A phenylalanine near the C-terminus was the lone aromatic residue in a lysine-rich site on the target, a bacterial DUF3870 domain-containing protein. Every structure and outcome here came from a computer prediction, with nothing measured in the lab.

Target sequence: MEPYEKNTIYVVGDAKTAVNNPITLQFSAYFIAFVIDAENEIIIDAGASTTIMVTNQFVRSLFTGYSMKLGAEPMIEEINRRYHGSSQKAMIVAWKDAYKKYQQIKNPDSFKPID

Starting minibinder, 94 residues: GKLRLKIRAAMDGDDLNIAVTVRDEDGKAASIRMMVAEDDDGQLYEAIYSVYVESPDALDVARRTVAGLDLRALFDAAKASPSGSVVIEIPNVN

Modelled complex:
């Protein structure tokens, strides 16, 4: 296994559930870690918060090679089409979160508050 | 000093984007941006994607505000709004 090149960055997309139940408090956390070539803006590797080997192999293959320049939507379409697990929505939210965090890393001034 | 709080929640497609911004008397801010999404079963998911800090005191208030948000109520109110948005301003918070 080759080490990740120095031009790669590590970005984690999170999705947390919030269930407001007065009798019980329920929550779960889902995340996908991404290794991204920041110069070419291509996803090099990905892994989800799961111990299931085939799920992580699929997640890796789903995201690897995707260009961040395409925007968030084409990958959402691929997740909808190809990933039929119970965590589908969580994966979409985690992906959107990672995408927004990546855009902030690339353009930090765009996230200053406007008043 | 006095802190001013602004919560802006706006629909972005099917998702809700929330910006919680707190400013001190000198105009120094802290802001937290998050998204809220709903699945087909009505389960809400949230993700905080940006934290901006010029003022640590303002950040503390912004974090407490986010922790206290009724996300279901805010989501439903924004969806029901003709503009797709809700703005709440509180001119003096602790």
């Amino acid at each position: 296994m080759e080490p990740y090149e120095k031009n790669t960055i590590y970005v984690v997309g999170d999705a947390k559930t919030a269930v407001n139940n007065p009798i019980t408090l329920q929550f779960s956390a889902y995340f996908i870690a991404f290794v991204i070539d920041a110069e070419n803006e291509i996803i090099i590797d990905a892994g989800a918060s799961t111990t299931i080997m085939v799920t992580n192999q699929f997640v890796r293959s789903l995201f690897t090679g995707y260009s961040m320049k395409l925007g968030a939507e084409p990958m959402i379409e691929e997740i909808n089409r190809r990933y039929h697990g119970s965590s589908q929505k969580a994966m979409i939210v985690a992906w959107k979160d990672a995408y927004k965090k990546y855009q902030q890393i690339k353009n930090p001034d765009s996230f200053k508050p406007i008043d | 000093g006095k802190l001013r709080l602004k919560i802006r929640a706006a629909m972005d497609g099917d998702d809700l984007n929330i910006a919680v911004t707190v400013r001190d008397e000198d105009g120094k801010a802290a802001s937290i941006r998050m998204m809220v999404a709903e699945d087909d079963d009505g389960q809400l998911y949230e993700a905080i994607y940006s934290v901006y800090v010029e003022s640590p005191d303002a950040l503390d208030v912004a974090r407490r505000t986010v922790a206290g948000l009724d996300l279901r109520a805010l989501f439903d109110a924004a969806k029901a709004s003709p503009s797709g948005s809700v703005v709440i301003e509180i001119p003096n918070v602790n």

That phenylalanine, target F111, met binder R33, Y49 and S50. The binder's fourth strand paired with the backbone of target K16, while its third lay against the target helix carrying K96, D97 and K100. All mutations were in the binder.

Round 1 made E46Y on the fourth strand, where the glutamate touched target K16. The design was predicted to bind more tightly and became the current lead. Tyrosine kept the backbone pairing, reached target T17, A18 and I23, and hydrogen-bonded to target Q26. Its ring probably covered surface that glutamate had left open.

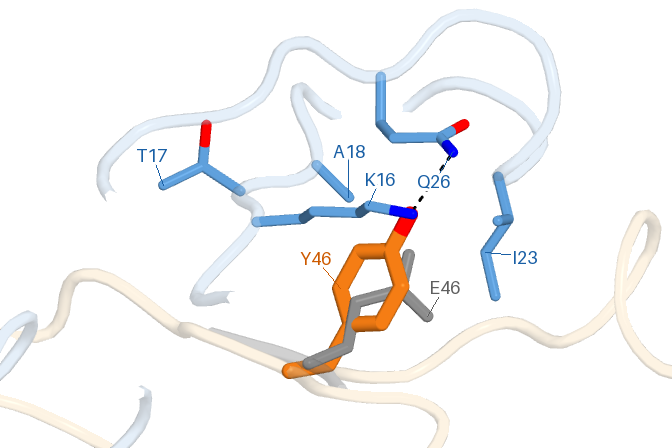
E46Y beside target K16, T17, A18, I23 and Q26, with the old side chain gray, the new one orange and the target blue. The close-ups each come from a single predicted structure, whose polar contacts are dashed; the text goes by what most predictions agree on, which may be fewer bonds.

Round 2 tried S31M+Y49M+V66S. S31 had rested on target P113, Y49 on target K100 and F111, and V66 had grazed target I23. The variant scored far below the lead. The binder shifted, M49 moved to target K96, and binder R33 lost target F111. Removing the ring may have unseated this end, though no mutation was isolated.

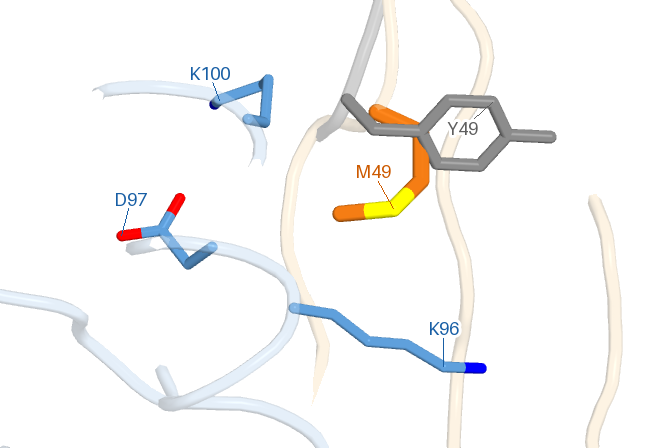
Y49M near target K96, D97 and K100, with the old binder laid onto the new pose.

In round 3, N17D+A47N+L71D changed residues that brushed target K100, sat against target D97 and covered target I23, respectively. It came out far behind in the prediction. All three formed polar contacts, but binder Y45 lost target K89. Crowding at position 47 or losing the leucine's nonpolar contact may have outweighed the new bonds.

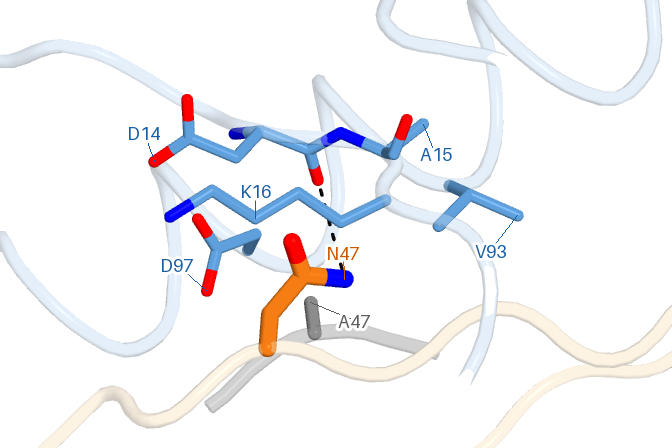
A47N among target D14, A15 and D97.

Round 4 introduced R8K+M35F+S50G. R8 had no lasting contact, M35 lay on target V93 and K96, and S50 touched target F111 and hydrogen-bonded to target Q104. This design scored above the lead and replaced it. F35 spread across target V93, K96, D97 and K100, while G50 gave up the hydrogen bond. A ring lying on valine and the lysines' hydrocarbon stems plausibly helped, but the credit belonged to the set.

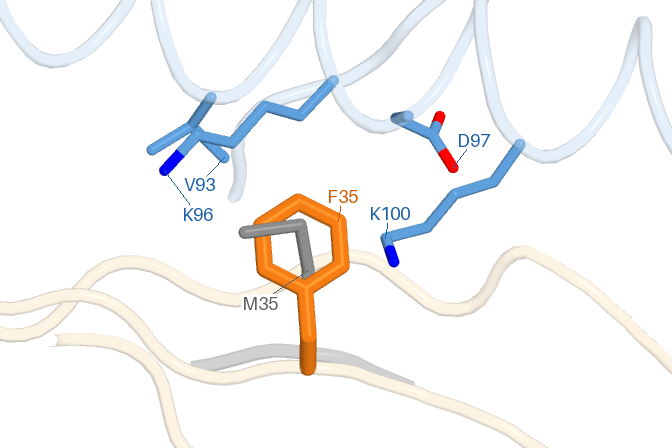
M35F against target V93, K96, D97 and K100.

Round 5 combined R33K+F35R+L44F+Y52F. R33 had bonded to the backbone of target S110 and F111, F35 covered the helix, L44 skimmed target K16 to A18, and Y52 lay along target F111 to P113. Predicted binding was far weaker. The binder could not be placed reliably, leaving no contacts to interpret.

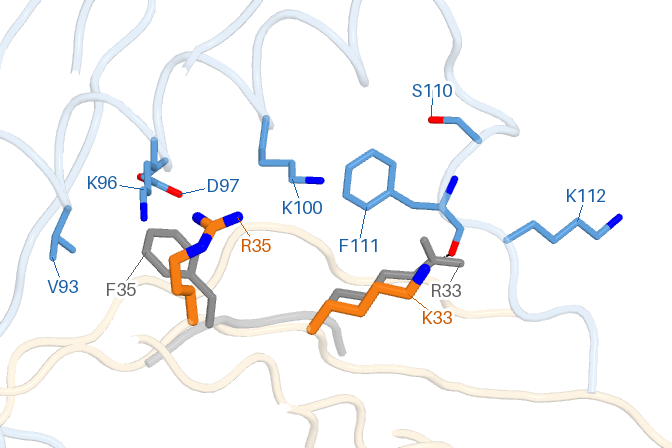
F35R and R33K with target K96, K100, S110 and F111.

Next, round 6 made A37I+Y46R+A47V, where A37 had grazed target K89 and V93, Y46 paired with target K16, and A47 met target D97. It scored far below the lead, with no trustworthy binding geometry. Branched side chains may have crowded the alanine positions, or target K16 may have repelled the arginine.

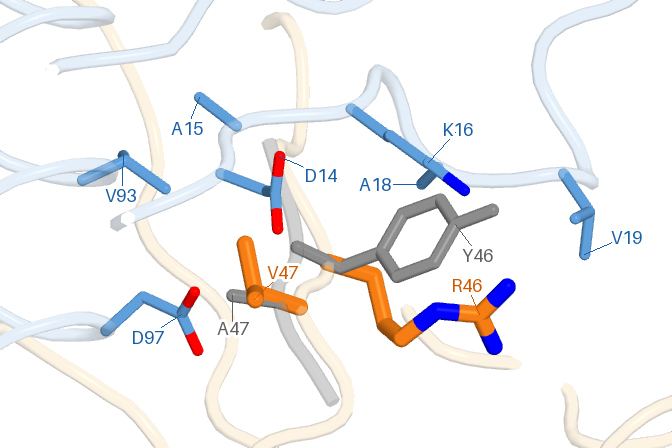
Y46R and A47V with target D14, K16 and D97.

Round 7 made D14E in a binder loop with no lasting target contact. The prediction was essentially unchanged, and the lead stayed. Glutamate found no partner either.

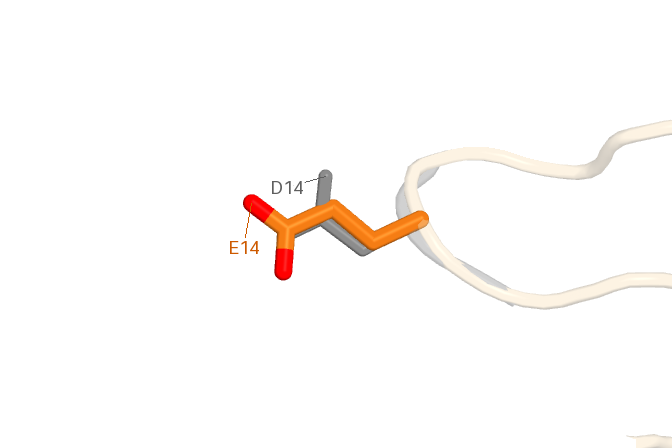
Binder D14E, with no target residue near enough to draw.

Round 8 tested F35Q+Y45L+L69D. F35 had covered the helix, Y45 nestled among target T17, A29, K89, A90 and V93, and L69 brushed target N21 to I23. The set was predicted to destabilize the complex greatly. L45 kept only target K89 and A90, and neither it nor Q35 reached target V93, suggesting a loss of nonpolar cover.

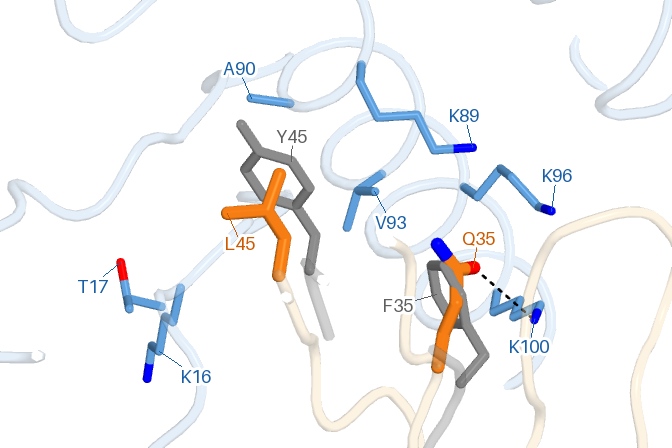
Y45L and F35Q with target T17, K89, V93 and K100.

In round 9, F35H alone changed the ring spanning target V93 to K100. It came out far behind in the prediction. Histidine touched target K96 and hydrogen-bonded to target K100 but let go of target V93 and D97. A smaller, polar ring was apparently a poor substitute.

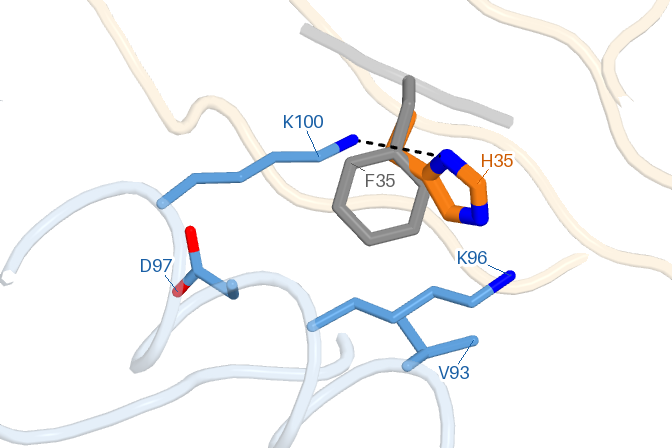
F35H beside target V93, K96, D97 and K100.

Round 10 brought A29Y+Y46I+Y49D. A29 had skimmed target P113, Y46 lay on target K16, T17, I23 and Q26, and Y49 on target K100 and F111. The variant was predicted to bind far more weakly. I46 retained only its backbone bond, and D49 lost target F111 while forming a salt bridge with target K100. That bridge, and Y29 settling on target P113, seemingly could not repay the lost rings.

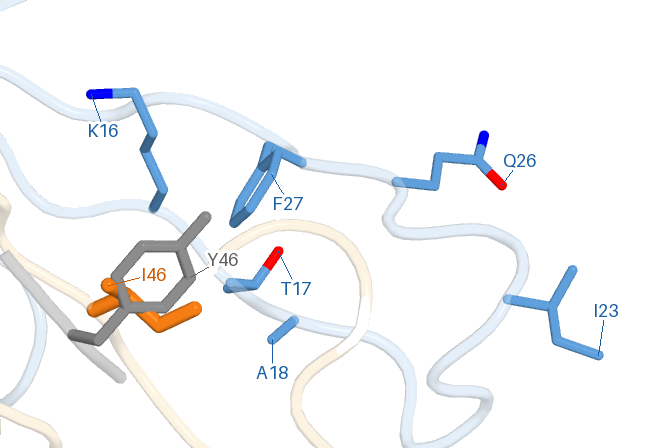
Y46I with target K16, T17, I23 and Q26.

Round 11 applied F35R by itself to the ring on the target helix. The design scored far below the lead and had no dependable placement. A positive charge between target K96 and K100 was probably unfavorable, and this mutation could have sufficed to explain round 5.

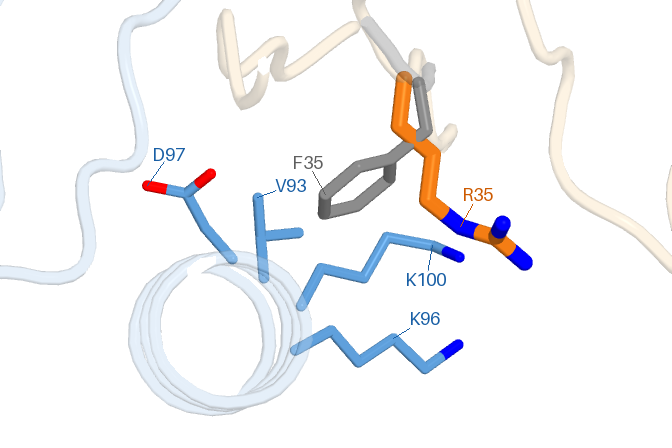
F35R with target V93, K96, D97 and K100.

Round 12 isolated Y49D, at the tyrosine touching target K100 and F111. It was predicted to bind more weakly. Aspartate again bridged to target K100 but lost target F111, as did a hydrogen bond from binder R33. The ring seemed worth more than the charge pair, and the milder drop implied that other mutations had added to round 10's loss.

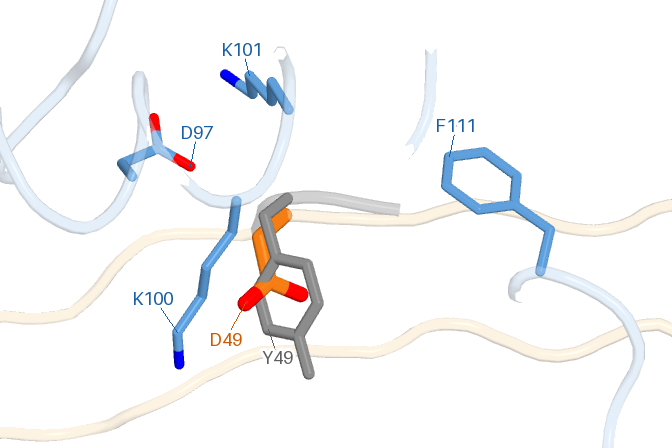
Y49D near target D97, K100, K101 and F111.

Round 13 made S31Q+D60A+I90K+P91A, of which only S31 had a steady contact, with target P113. It came out ahead in the prediction and became the current lead. Q31 stayed on target P113, and binder Y49 gained a backbone hydrogen bond with target Q104, while some other contacts lapsed. These shifts did not clearly explain the gain.

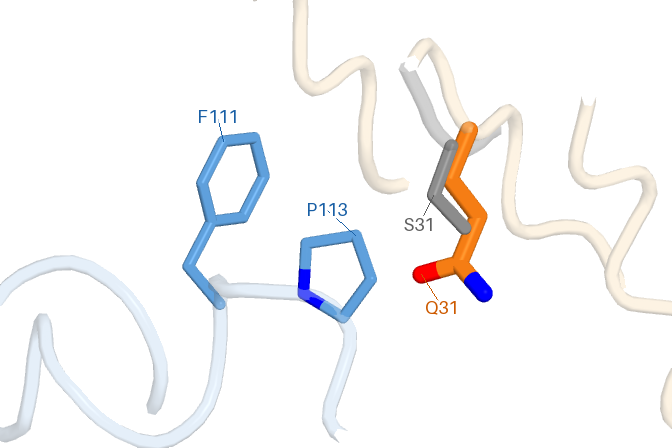
S31Q beside target F111 and P113.

In round 14, F35D put an acid where the ring covered target V93, K96, D97 and K100. Predicted binding was far weaker. Aspartate managed only a salt bridge to target K100. With both charges disfavored, this patch appeared to need nonpolar bulk.

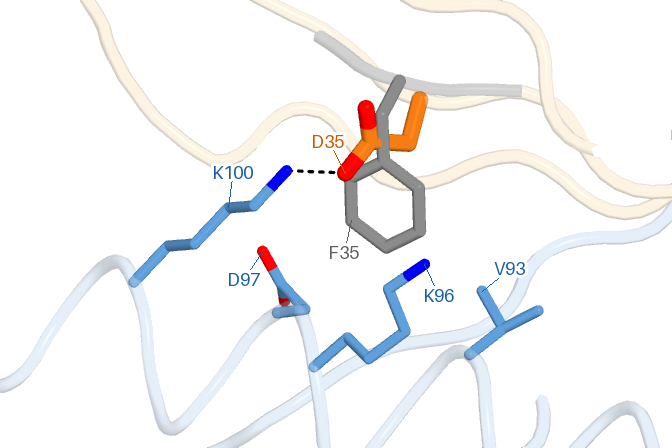
F35D with target V93, K96, D97 and K100.

Round 15 restored starting residues through F35M+Y46E+G50S. F35 had spanned the helix, Y46 lay along target K16 to A18, and G50 grazed target Q104 and F111. The variant scored below the lead. S50 regained its bond to target Q104, but M35 missed target V93 and D97, and E46 missed target T17 and A18, consistent with the rings' coverage mattering.

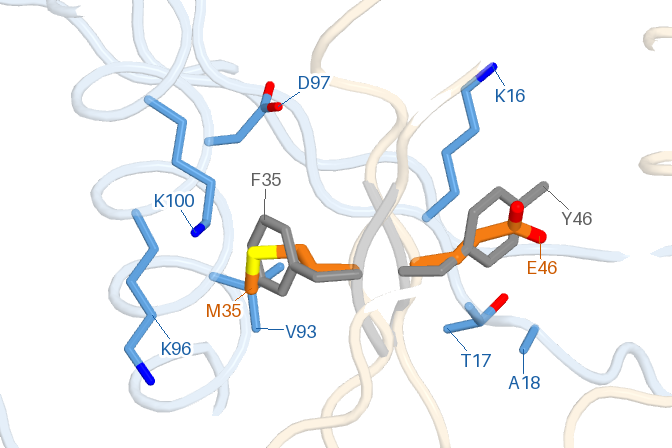
Y46E and F35M with target K16, T17, K96 and K100.

Round 16 tried Y45F+A47S+G50S. Y45 had contacted target T17, K89, A90 and V93, A47 target D97, and G50, lightly, target Q104 and F111. It scored about level with the lead, which was kept. F45 held the same partners, suggesting that the hydroxyl was dispensable. The serines bonded to target D14 and Q104 without evident net benefit.

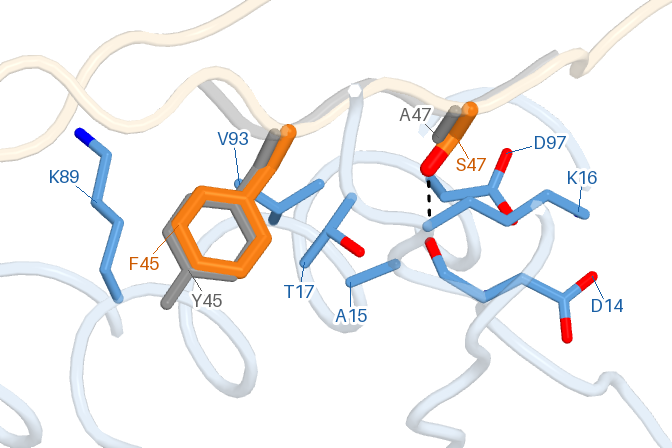
Y45F and A47S among target D14, T17, K89, V93 and D97.

Round 17 reverted the residue on target P113 with Q31S. Predicted binding was about the same, and the lead retained Q31. Serine touched the same proline, so round 13's gain probably involved its other mutations, away from the interface.

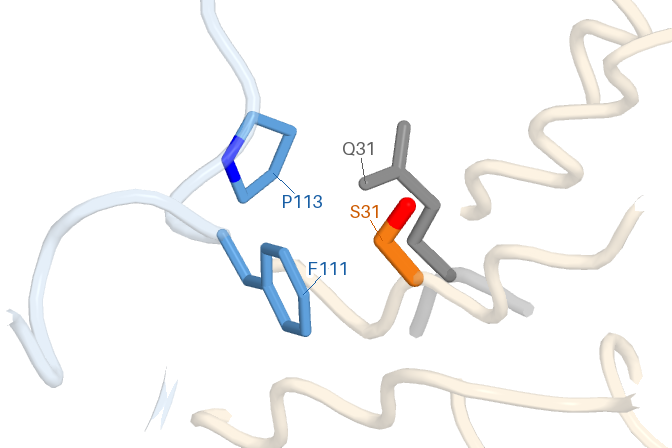
Q31S beside target F111 and P113.

Round 18 combined Q31V+A47S+G50S+R63W. Q31 had touched target P113, A47 target D97, and G50 had skimmed target Q104 and F111; R63 had no steady partner. The design came out behind in the prediction. V31 still met the proline and the serines bonded as in round 16, which cast suspicion on Q31V or R63W, though the contacts showed no clear cause.

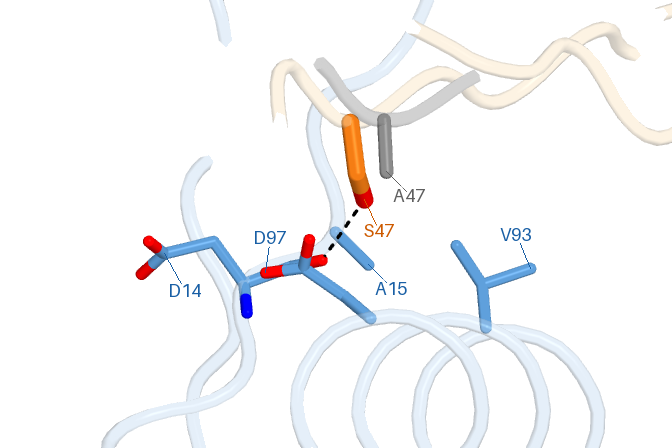
A47S with target D14, A15, V93 and D97.

Round 19 made A37R+Y49N+L71F. A37 had brushed target K89 and V93, Y49 lay on target K100 and Q104, and L71 grazed target A18. The set was predicted to destabilize the complex greatly. R37 reached target I92 and V93 but sat close to target K96, N49 stopped packing against target Q104, and F71 settled on target A18. Charge repulsion and the missing tyrosine ring were both plausible causes.

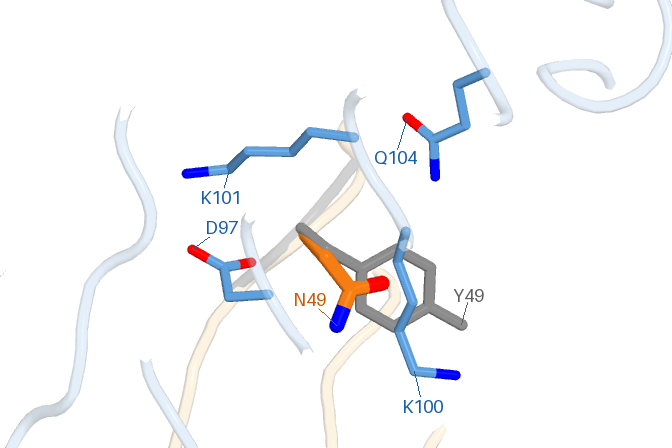
Y49N near target D97, K100, K101 and Q104.

The best design was the lead from round 13, carrying R8K+S31Q+M35F+E46Y+S50G+D60A+I90K+P91A. It scored far above the start, with a confidently predicted interface.

Final sequence: GKLRLKIKAAMDGDDLNIAVTVRDEDGKAAQIRMFVAEDDDGQLYYAIYGVYVESPDALAVARRTVAGLDLRALFDAAKASPSGSVVIEKANVN

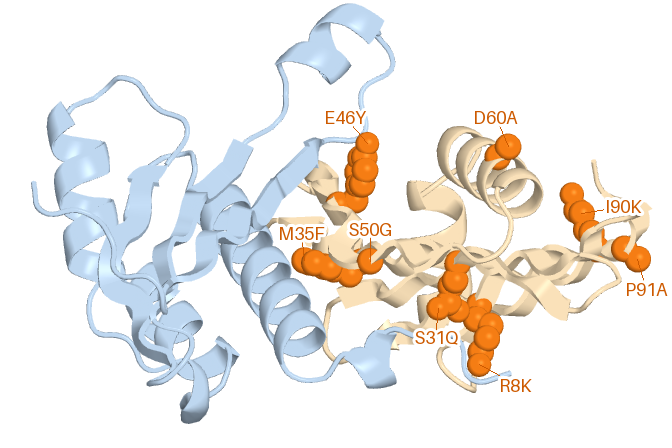
The final complex, with the target pale blue, the binder pale orange and side chains that differ from the start as orange spheres.

The predictions favored an interface carried by aromatic side chains on the binder's third and fourth strands. The clearest preference was for phenylalanine at 35, across target V93, K96, D97 and K100. Tyrosine suited 46, where the backbone paired with target K16, and 49, against target K100, while either ring appeared to serve at 45. Binder R33 and Y52 held the region around target F111, though neither was tested alone. Small residues seemed to fit 47 and 50, and 31 accepted serine or glutamine.

The predictions disfavored polar or charged residues at 35, aspartate at 49 and, on the weaker evidence of combined mutations, bulk at 47 or arginine at 37. Although the site was rich in lysines, trading a ring for a salt bridge was consistently predicted to weaken binding.